# Side-chain replacements in a minibinder against a DUF1878 family protein

The target is a DUF1878 family protein from Peribacillus.

Target sequence: MKDSNLEKLYEKVETLQFHQQLMLMMLGDVKDQLYVLIIKKNLSKQEAEELLELCENVSKEYKKQKAEGFLNFNPLLQELNNKMNSKITIKELVEACRKQGVYTEVMNEFHSKFV

Starting binder sequence: MSEREEKKELLAGSISRDIEIFKKAKDPELRELAGLGMLDFFMEFEVEIAKEVIGKYSEENKKVIKEILEEGKKALKDDPEAQELADELIKFLN

Folding the sequences together gives this model.
């Protein structure tokens, strides 16, 4: 149907425009591997925002649990894995965040589990 | 505006943004990402629509489009349909 076909095309344009904005931000000297992951996995703006919010919440919970004396973060890692976007693996996310220098405390903790 | 003209306008807008990015990009990975985005987007259009749009660019920008398409082929090397489309568009631009 005409309107439905154009509507899908406009959704793809919105996603592509979002990726183009990320690429413009990458024109500096800093390489943003989380942005690269978002683009390569074709995450929409909404999907990317949800992913970043999840990372932020997990990072805050990690800092809280660590301050409370927790030593085992496997339940938190499992929560992240269960909630995160299916287009991305937990290993890909952890590596991208570490390379970009975001959420590094929690992601360094999680990285130790993949070695 | 007809659906065909609307599609051409959306495609032209996207191509122009990719040309700007590609001309400014020094990082090979960023150039590859621009190529990926452009070629993947071309896949949404009939090849004749794509040819009409890219045919109207300056000779300088046509060279940039060819470079971007070559990067797209690298990024989508396992997609035979993308390879065929990119080759047809590059040949058209020659």
């Amino acid at each position: 149907m005409k309107d439905s076909n154009l509507e899908k095309l406009y959704e793809k344009v919105e996603t592509l425009q979002f990726h183009q904005q990320l690429m413009l931000m990458m024109l500096g000297d800093v390489k943003d591997q989380l942005y690269v992951l978002i683009i390569k996995k074709n995450l929409s703006k909404q999907e990317a925002e949800e992913l970043l919010e999840l990372c932020e919440n997990v990072s805050k919970e990690y800092k809280k649990q660590k301050a409370e004396g927790f030593l085992n973060f496997n339940p938190l890692l499992q929560e992240l894995n269960n909630k995160m976007n299916s287009k991305i693996t937990i290993k890909e996310l952890v590596e991208a965040c570490r390379k970009q220098g975001v959420y590094t405390e929690v992601m360094n903790e999680f990285h130790s589990k993949f070695v | 505006m007809s659906e065909r003209e609307e599609k051409k306008e959306l495609l032209a807008g996207s191509i122009s943004r990719d040309i700007e990015i590609f001309k400014k990009a020094k990082d090979p990975e960023l150039r590859e990402l621009a190529g990926l985005g452009m070629l993947d987007f071309f896949m949404e259009f009939e090849v004749e629509i794509a040819k009409e749009v890219i045919g109207k660019y300056s000779e300088e920008n046509k060279k940039v489009i060819k470079e971007i398409l070559e990067e797209g082929k690298k990024a989508l090397k396992d997609d035979p349909e993308a390879q065929e489309l990119a080759d047809e568009l590059i040949k058209f631009l020659n």

All structures here are models, and every effect on binding is a computed estimate that no experiment has checked.

## 1. E6I + L30F

Binder E6, in helix 1, touches target L6 and Y10 and hydrogen-bonds to the tyrosine. Binder L30, in helix 2, rests against target M23, M26 and L27. Replacing both is computed to be strongly favorable, and the candidate becomes the parent, the design on which further replacements are made.

Binder I6 retains only target L6. F30 keeps both target methionines and trades L27 for the loop residues G28, D29 and V30. The broader ring may cover this loop better, although the two replacements are not separated.

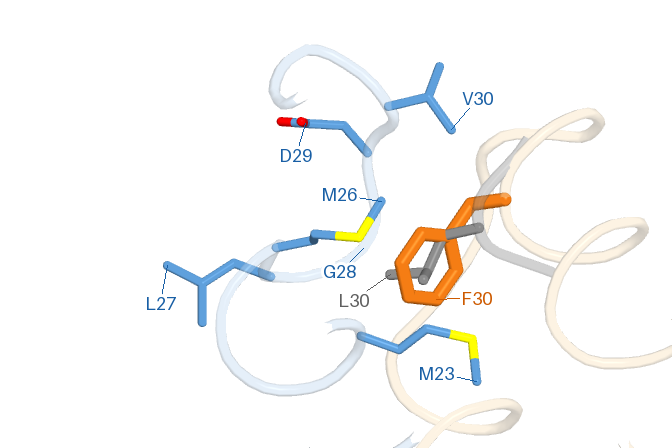
L30F beside target M23, M26 and L27 to V30, with the old side chain gray, the new one orange and target residues blue. Each close-up shows one of several predicted models, with close polar atoms joined by dashes; the description keeps to bonds found in a majority of the models.

## 2. L10E + F41L

Binder L10, in helix 1, contacts target L9, Y10 and V13, while binder F41, in helix 2, covers target L9, K12, V13 and L16. This pair is computed to be strongly unfavorable and is dropped.

The candidate has no reliable placement on the target. Putting a carboxylate on a nonpolar patch while shrinking a neighboring side chain probably undermines the packing they share.

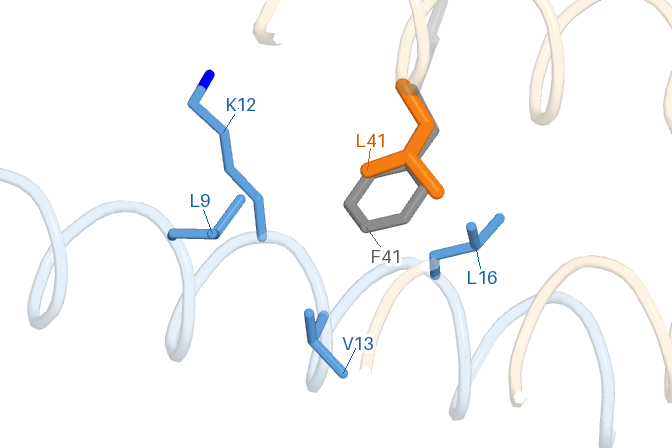
F41L overlaid on the parent's pose, near target L9, K12, V13 and L16.

## 3. D18Q + F30L

Binder D18, in helix 1, grazes target Q20 and M23, and binder F30 spans the target's methionines and loop. By a wide margin, the change is computed to be unfavorable, so the parent stands.

Q18 hydrogen-bonds to target Q20, while L30 returns to target L27 and releases G28, D29 and V30. The added bond apparently cannot offset the lost loop coverage.

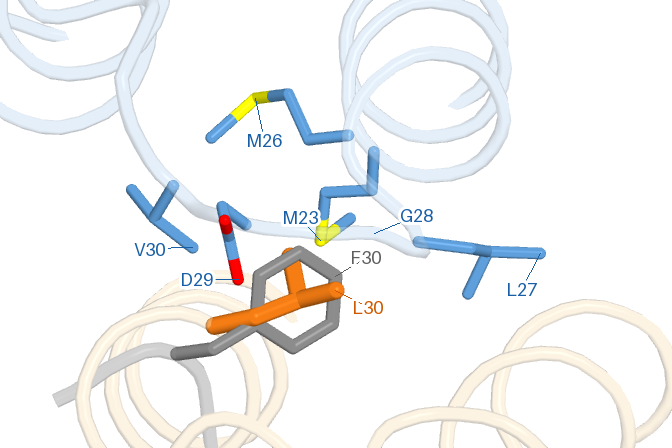
F30L with target M23, M26 and L27 to V30.

## 4. S14N + A34Y

Binder S14, in helix 1, makes a backbone hydrogen bond with target Q20, and binder A34, in helix 2, just reaches target M23. The replacements are computed to be highly unfavorable, and neither is kept.

No dependable complex emerges. Both small residues face the target, so larger ones, particularly tyrosine, may hold the helices apart.

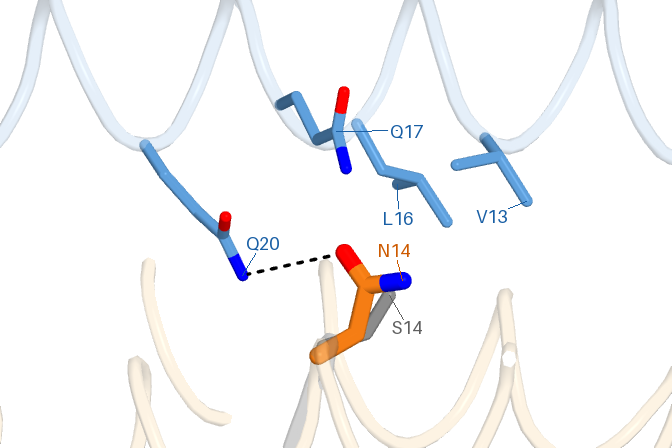
S14N near target V13, L16, Q17 and Q20.

## 5. D27I + E29L

Binder loop residue D27 skims target G28, D29 and V30. Binder E29, in helix 2, touches target V30 and forms a salt bridge with K40. Exchanging both acids for hydrocarbons is computed to be strongly unfavorable, leaving the parent in place.

I27 lies against target G28 and V30, and L29 meets target V36. The salt bridge disappears, however, and binder F30 loses target M23 and D29. The new nonpolar contacts may come at the expense of the ring's fit.

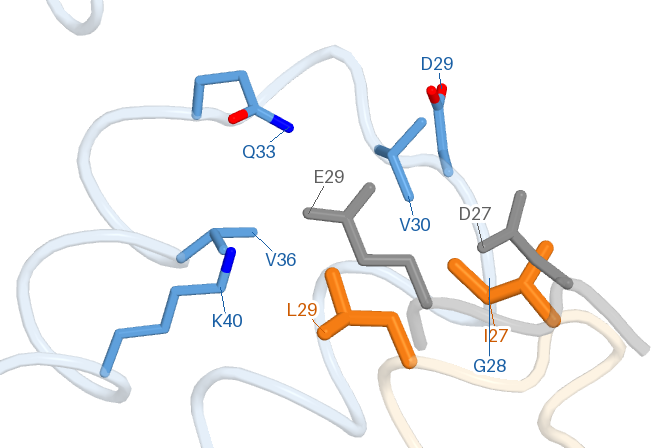
E29L and D27I among target G28, D29, V30, V36 and K40.

## 6. S14Y + F30H

The parent's S14 bonds through the backbone to target Q20, and its F30 covers target M23, M26 and G28 to V30. This candidate, computed to be very unfavorable, is set aside.

The binder shifts on the target. Y14 keeps the backbone bond and adds target L16, while H30 hydrogen-bonds to target D32 but retains only M26 of the former contacts. A smaller, polar ring may suit this site poorly, or the bulky tyrosine may force the shift.

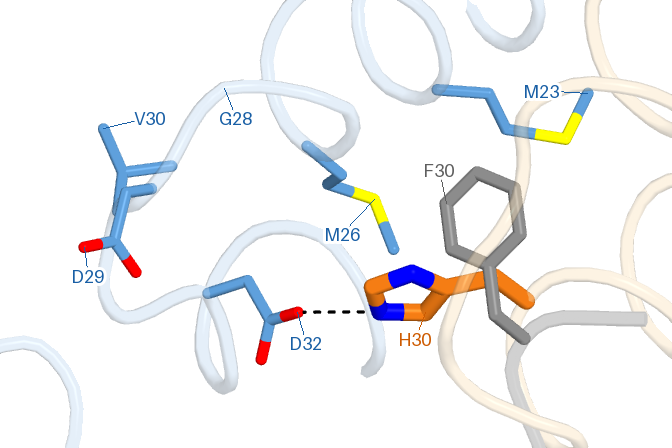
F30H with target M23, M26, G28 to V30 and D32.

## 7. E3V + A25R

Binder E3, in helix 1, touches target L6 and lies near the like-charged target D3. Binder A25, in the loop, brushes target G28. Together the replacements are computed to be strongly unfavorable and are discarded.

V3 makes no lasting contact. R25 forms a salt bridge with target D29 and hydrogen-bonds to the backbone of target M23 and M26, while binder F30 loses target M23 and V30. Arginine may be competing with the ring for the same surface.

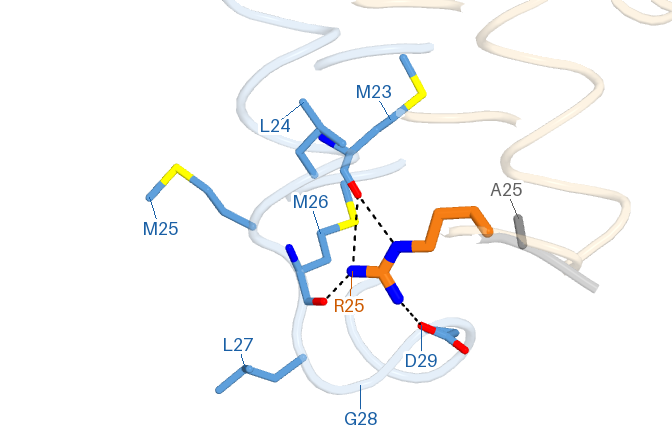
A25R beside target residues M23 to D29.

## 8. E29P + L36E

In binder helix 2, E29 contacts target V30 and pairs with target K40, which binder L36 only grazes. The combination is computed to be highly unfavorable, and the parent is retained.

Neither new residue engages the target consistently. Binder F30 also loses target D29, and binder L33 loses target I39. Proline removes a charge and restricts the backbone, which could alter how the helix sits.

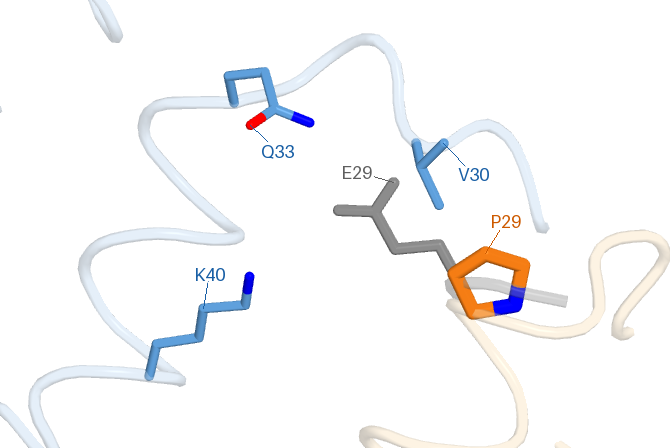
E29P near target V30, Q33 and K40.

## 9. G37T + M38I

Farther along binder helix 2, G37 has marginal contact with target L16, and M38 has no persistent partner on the target. This pair is computed to be favorable, and both replacements pass into the new parent.

T37 reaches target M23, I38 lightly meets target L16, and binder D27 gains contact with target D29. Threonine plausibly fills space that glycine leaves empty, though I38 may also contribute.

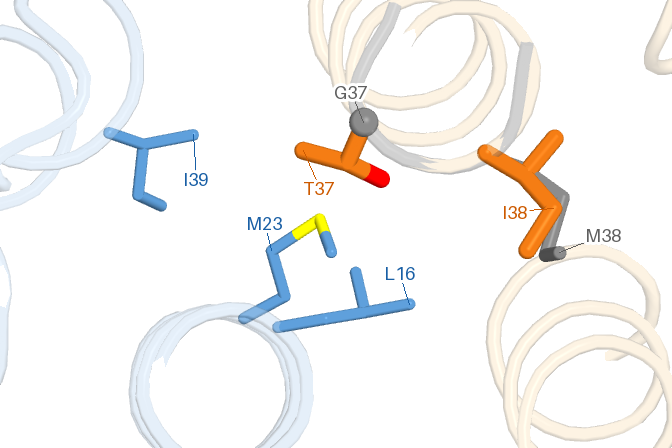
G37T and M38I with target L16, M23 and I39.

## 10. L33A + E44K

Binder L33 nestles against target M23, I39 and K40. Binder E44, at the end of the same helix, forms a salt bridge with target K12. Their replacement is computed to be strongly unfavorable and goes no further.

The model cannot place this candidate with assurance. Alanine would remove most of a nonpolar contact and lysine would turn attraction into repulsion, so either could be responsible.

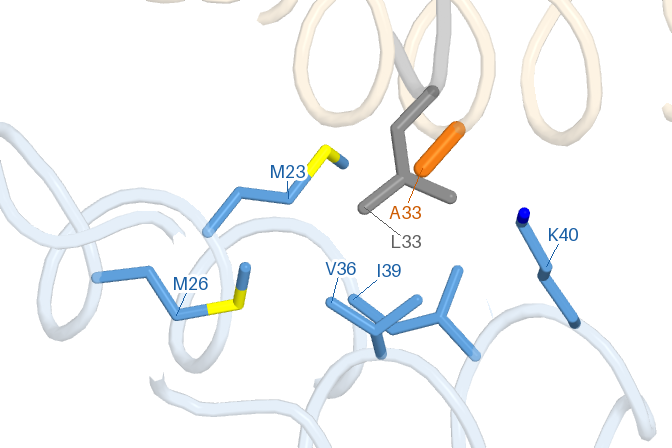
L33A among target M23, M26, V36, I39 and K40.

## 11. F30L + L76F

Binder F30 lies across target M23, M26 and G28 to V30, whereas binder L76, in helix 4, makes no regular contact with the target. The parent stays, as the pair is computed to be very unfavorable.

F76 likewise finds no target partner, and L30 exchanges target G28 to V30 for L27. This is the most direct support for phenylalanine at position 30, although F76 could disturb the binder's own fold.

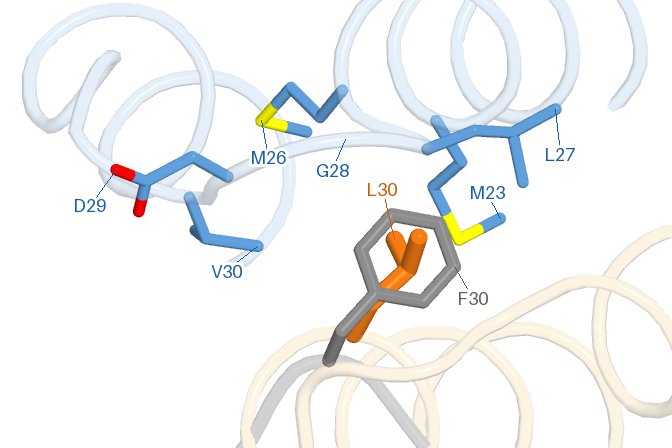
F30L against target M23, M26 and the L27 to V30 loop.

## 12. E29I + F45I

In the current parent, E29 touches target V30 without the earlier salt bridge. Binder F45, just beyond helix 2, contacts target L9. The two isoleucines are computed to be strongly unfavorable and are not adopted.

The binding arrangement becomes uncertain. Losing the ring beside target L9, or introducing a β-branched residue early in helix 2, might be costly, but there are no reliable contacts to confirm either.

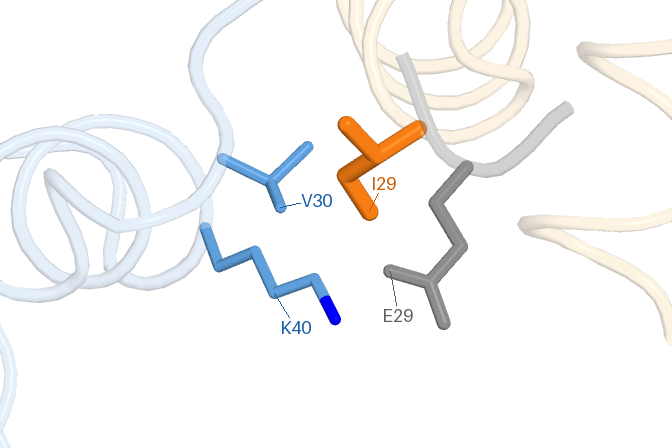
E29I near target V30 and K40.

## 13. R17Q + F30L

Binder R17, in helix 1, lies along target Q17 and Q20 and hydrogen-bonds to the latter. Binder F30 occupies its site by the target loop. Shortening both is computed to be highly unfavorable, so the parent is unchanged.

The new glutamine still touches target Q20 but loses the hydrogen bond and the contact with target Q17. L30 again gives up target G28 to V30. Reduced reach at both positions is a likely cause.

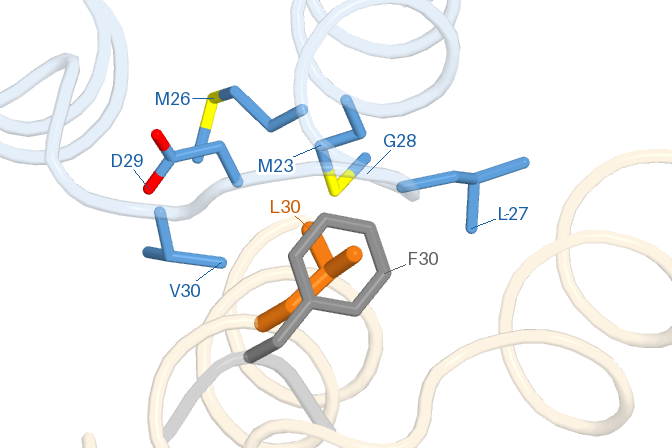
F30L alongside target M23, M26 and L27 to V30.

## 14. K7I + D18G

Both positions belong to binder helix 1, where K7 brushes target L9 and D18 skims target Q20 and M23. The change is computed to be favorable, and this candidate becomes the parent.

I7 settles against target L9, which binder F41 releases, and G18 has only faint contact with target Q20. Isoleucine probably suits the leucine better than lysine does, while removing aspartate may avoid the cost of partly burying a charge. Their separate shares are unknown.

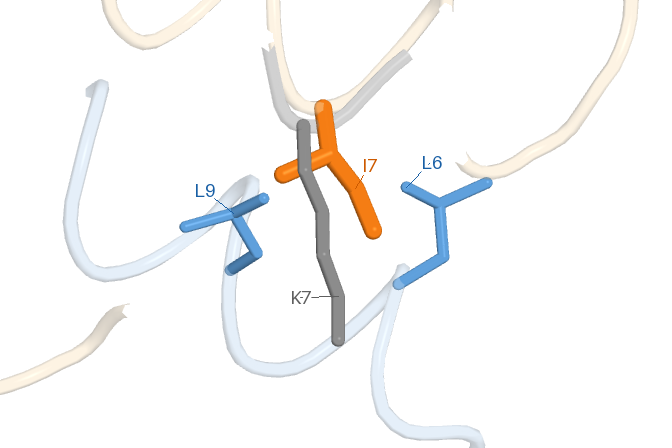
K7I beside target L6 and L9.

## 15. K26R + F30L

Binder loop residue K26 hydrogen-bonds to the backbone of target L27 and rests on target G28, with which it shares a backbone-to-backbone bond. Binder F30 covers the same target loop. These replacements are computed to be strongly unfavorable and are dropped.

R26 keeps the positive charge but none of the contacts, and L30 withdraws from target G28 to V30. The binder's hold on the loop seems to depend on precise geometry, which either replacement could upset.

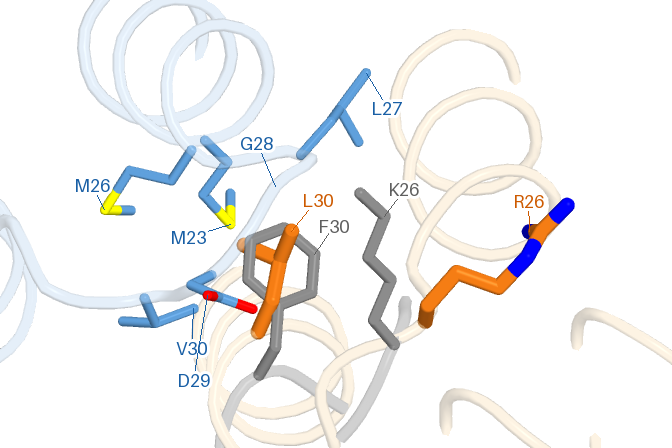
F30L and K26R with target M23, M26 and L27 to V30.

## 16. I7M + A25L

Binder I7 contacts target L9, and binder A25 just reaches target G28. Lengthening both is computed to be very unfavorable, and the parent remains.

M7 only grazes target L9. L25 gains target L27, but binder K26 loses its hydrogen bonds to the target loop, and binder I21 loses target M23. As with arginine, a large side chain at position 25 may displace its neighbors.

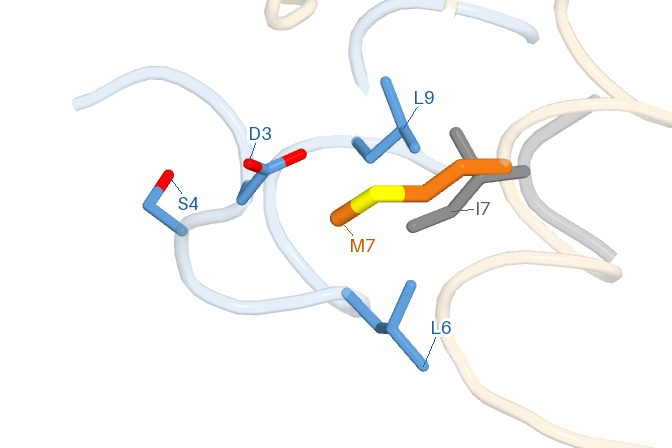
I7M near target D3, S4, L6 and L9.

## 17. G18N + E29M

Binder G18 has slight contact with target Q20, while binder E29 leans on target V30. This candidate is computed to be strongly unfavorable and is not carried forward.

No well-defined complex is predicted, so the contacts leave the result unexplained.

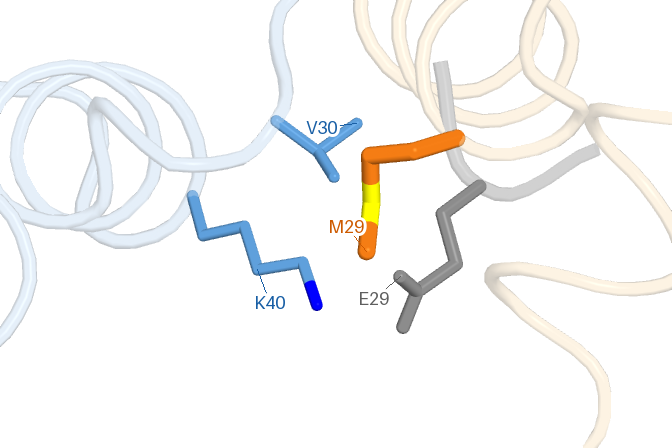
E29M with target V30 and K40.

## What the predictions favor

Candidate 14 is the best design overall, predicted to be far more favorable than the start. It carries E6I + K7I + D18G + L30F + G37T + M38I.

Final binder sequence: MSEREIIKELLAGSISRGIEIFKKAKDPEFRELAGLTILDFFMEFEVEIAKEVIGKYSEENKKVIKEILEEGKKALKDDPEAQELADELIKFLN

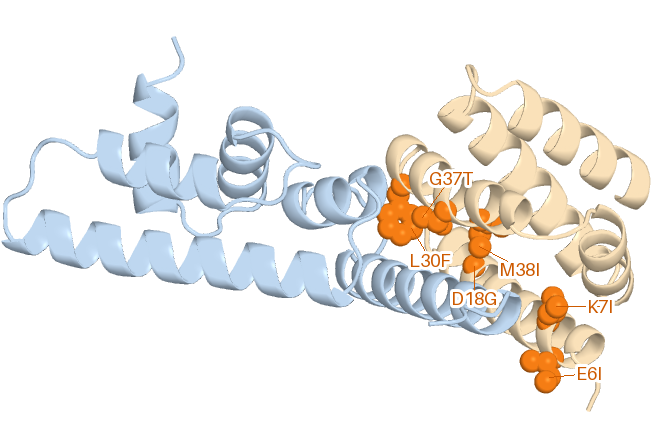
The final complex, with the target pale blue, the binder pale orange and side chains that differ from the start as orange spheres.

Because replacements come in pairs, preferences at single positions are inferences. The best supported is phenylalanine at binder position 30, spanning target M23, M26 and G28 to V30. Every candidate that puts leucine or histidine there is computed to be strongly unfavorable. Around this ring, the predictions favor a small A25, K26 bonded to the target's loop backbone, and I21, L33 and T37 against target M23.

Along the target's L6, L9, Y10, V13 and L16, the favored binder side chains are nonpolar: I6, I7, L10, F41 and F45. Polar contacts complete the interface, with binder S14 and R17 bonding to target Q20 and binder E44 pairing with target K12. Binder E29 is best retained, although its salt bridge is absent from later parents and cannot be the whole reason.

The predictions argue against a charge at binder position 10, a reversed charge at 44, shorter side chains at 17, 33 and 41, and added bulk at 14, 25 and 34. Glycine suffices at position 18. Extra hydrogen bonds or salt bridges bring no predicted gain in candidates that loosen the ring's fit against the target loop.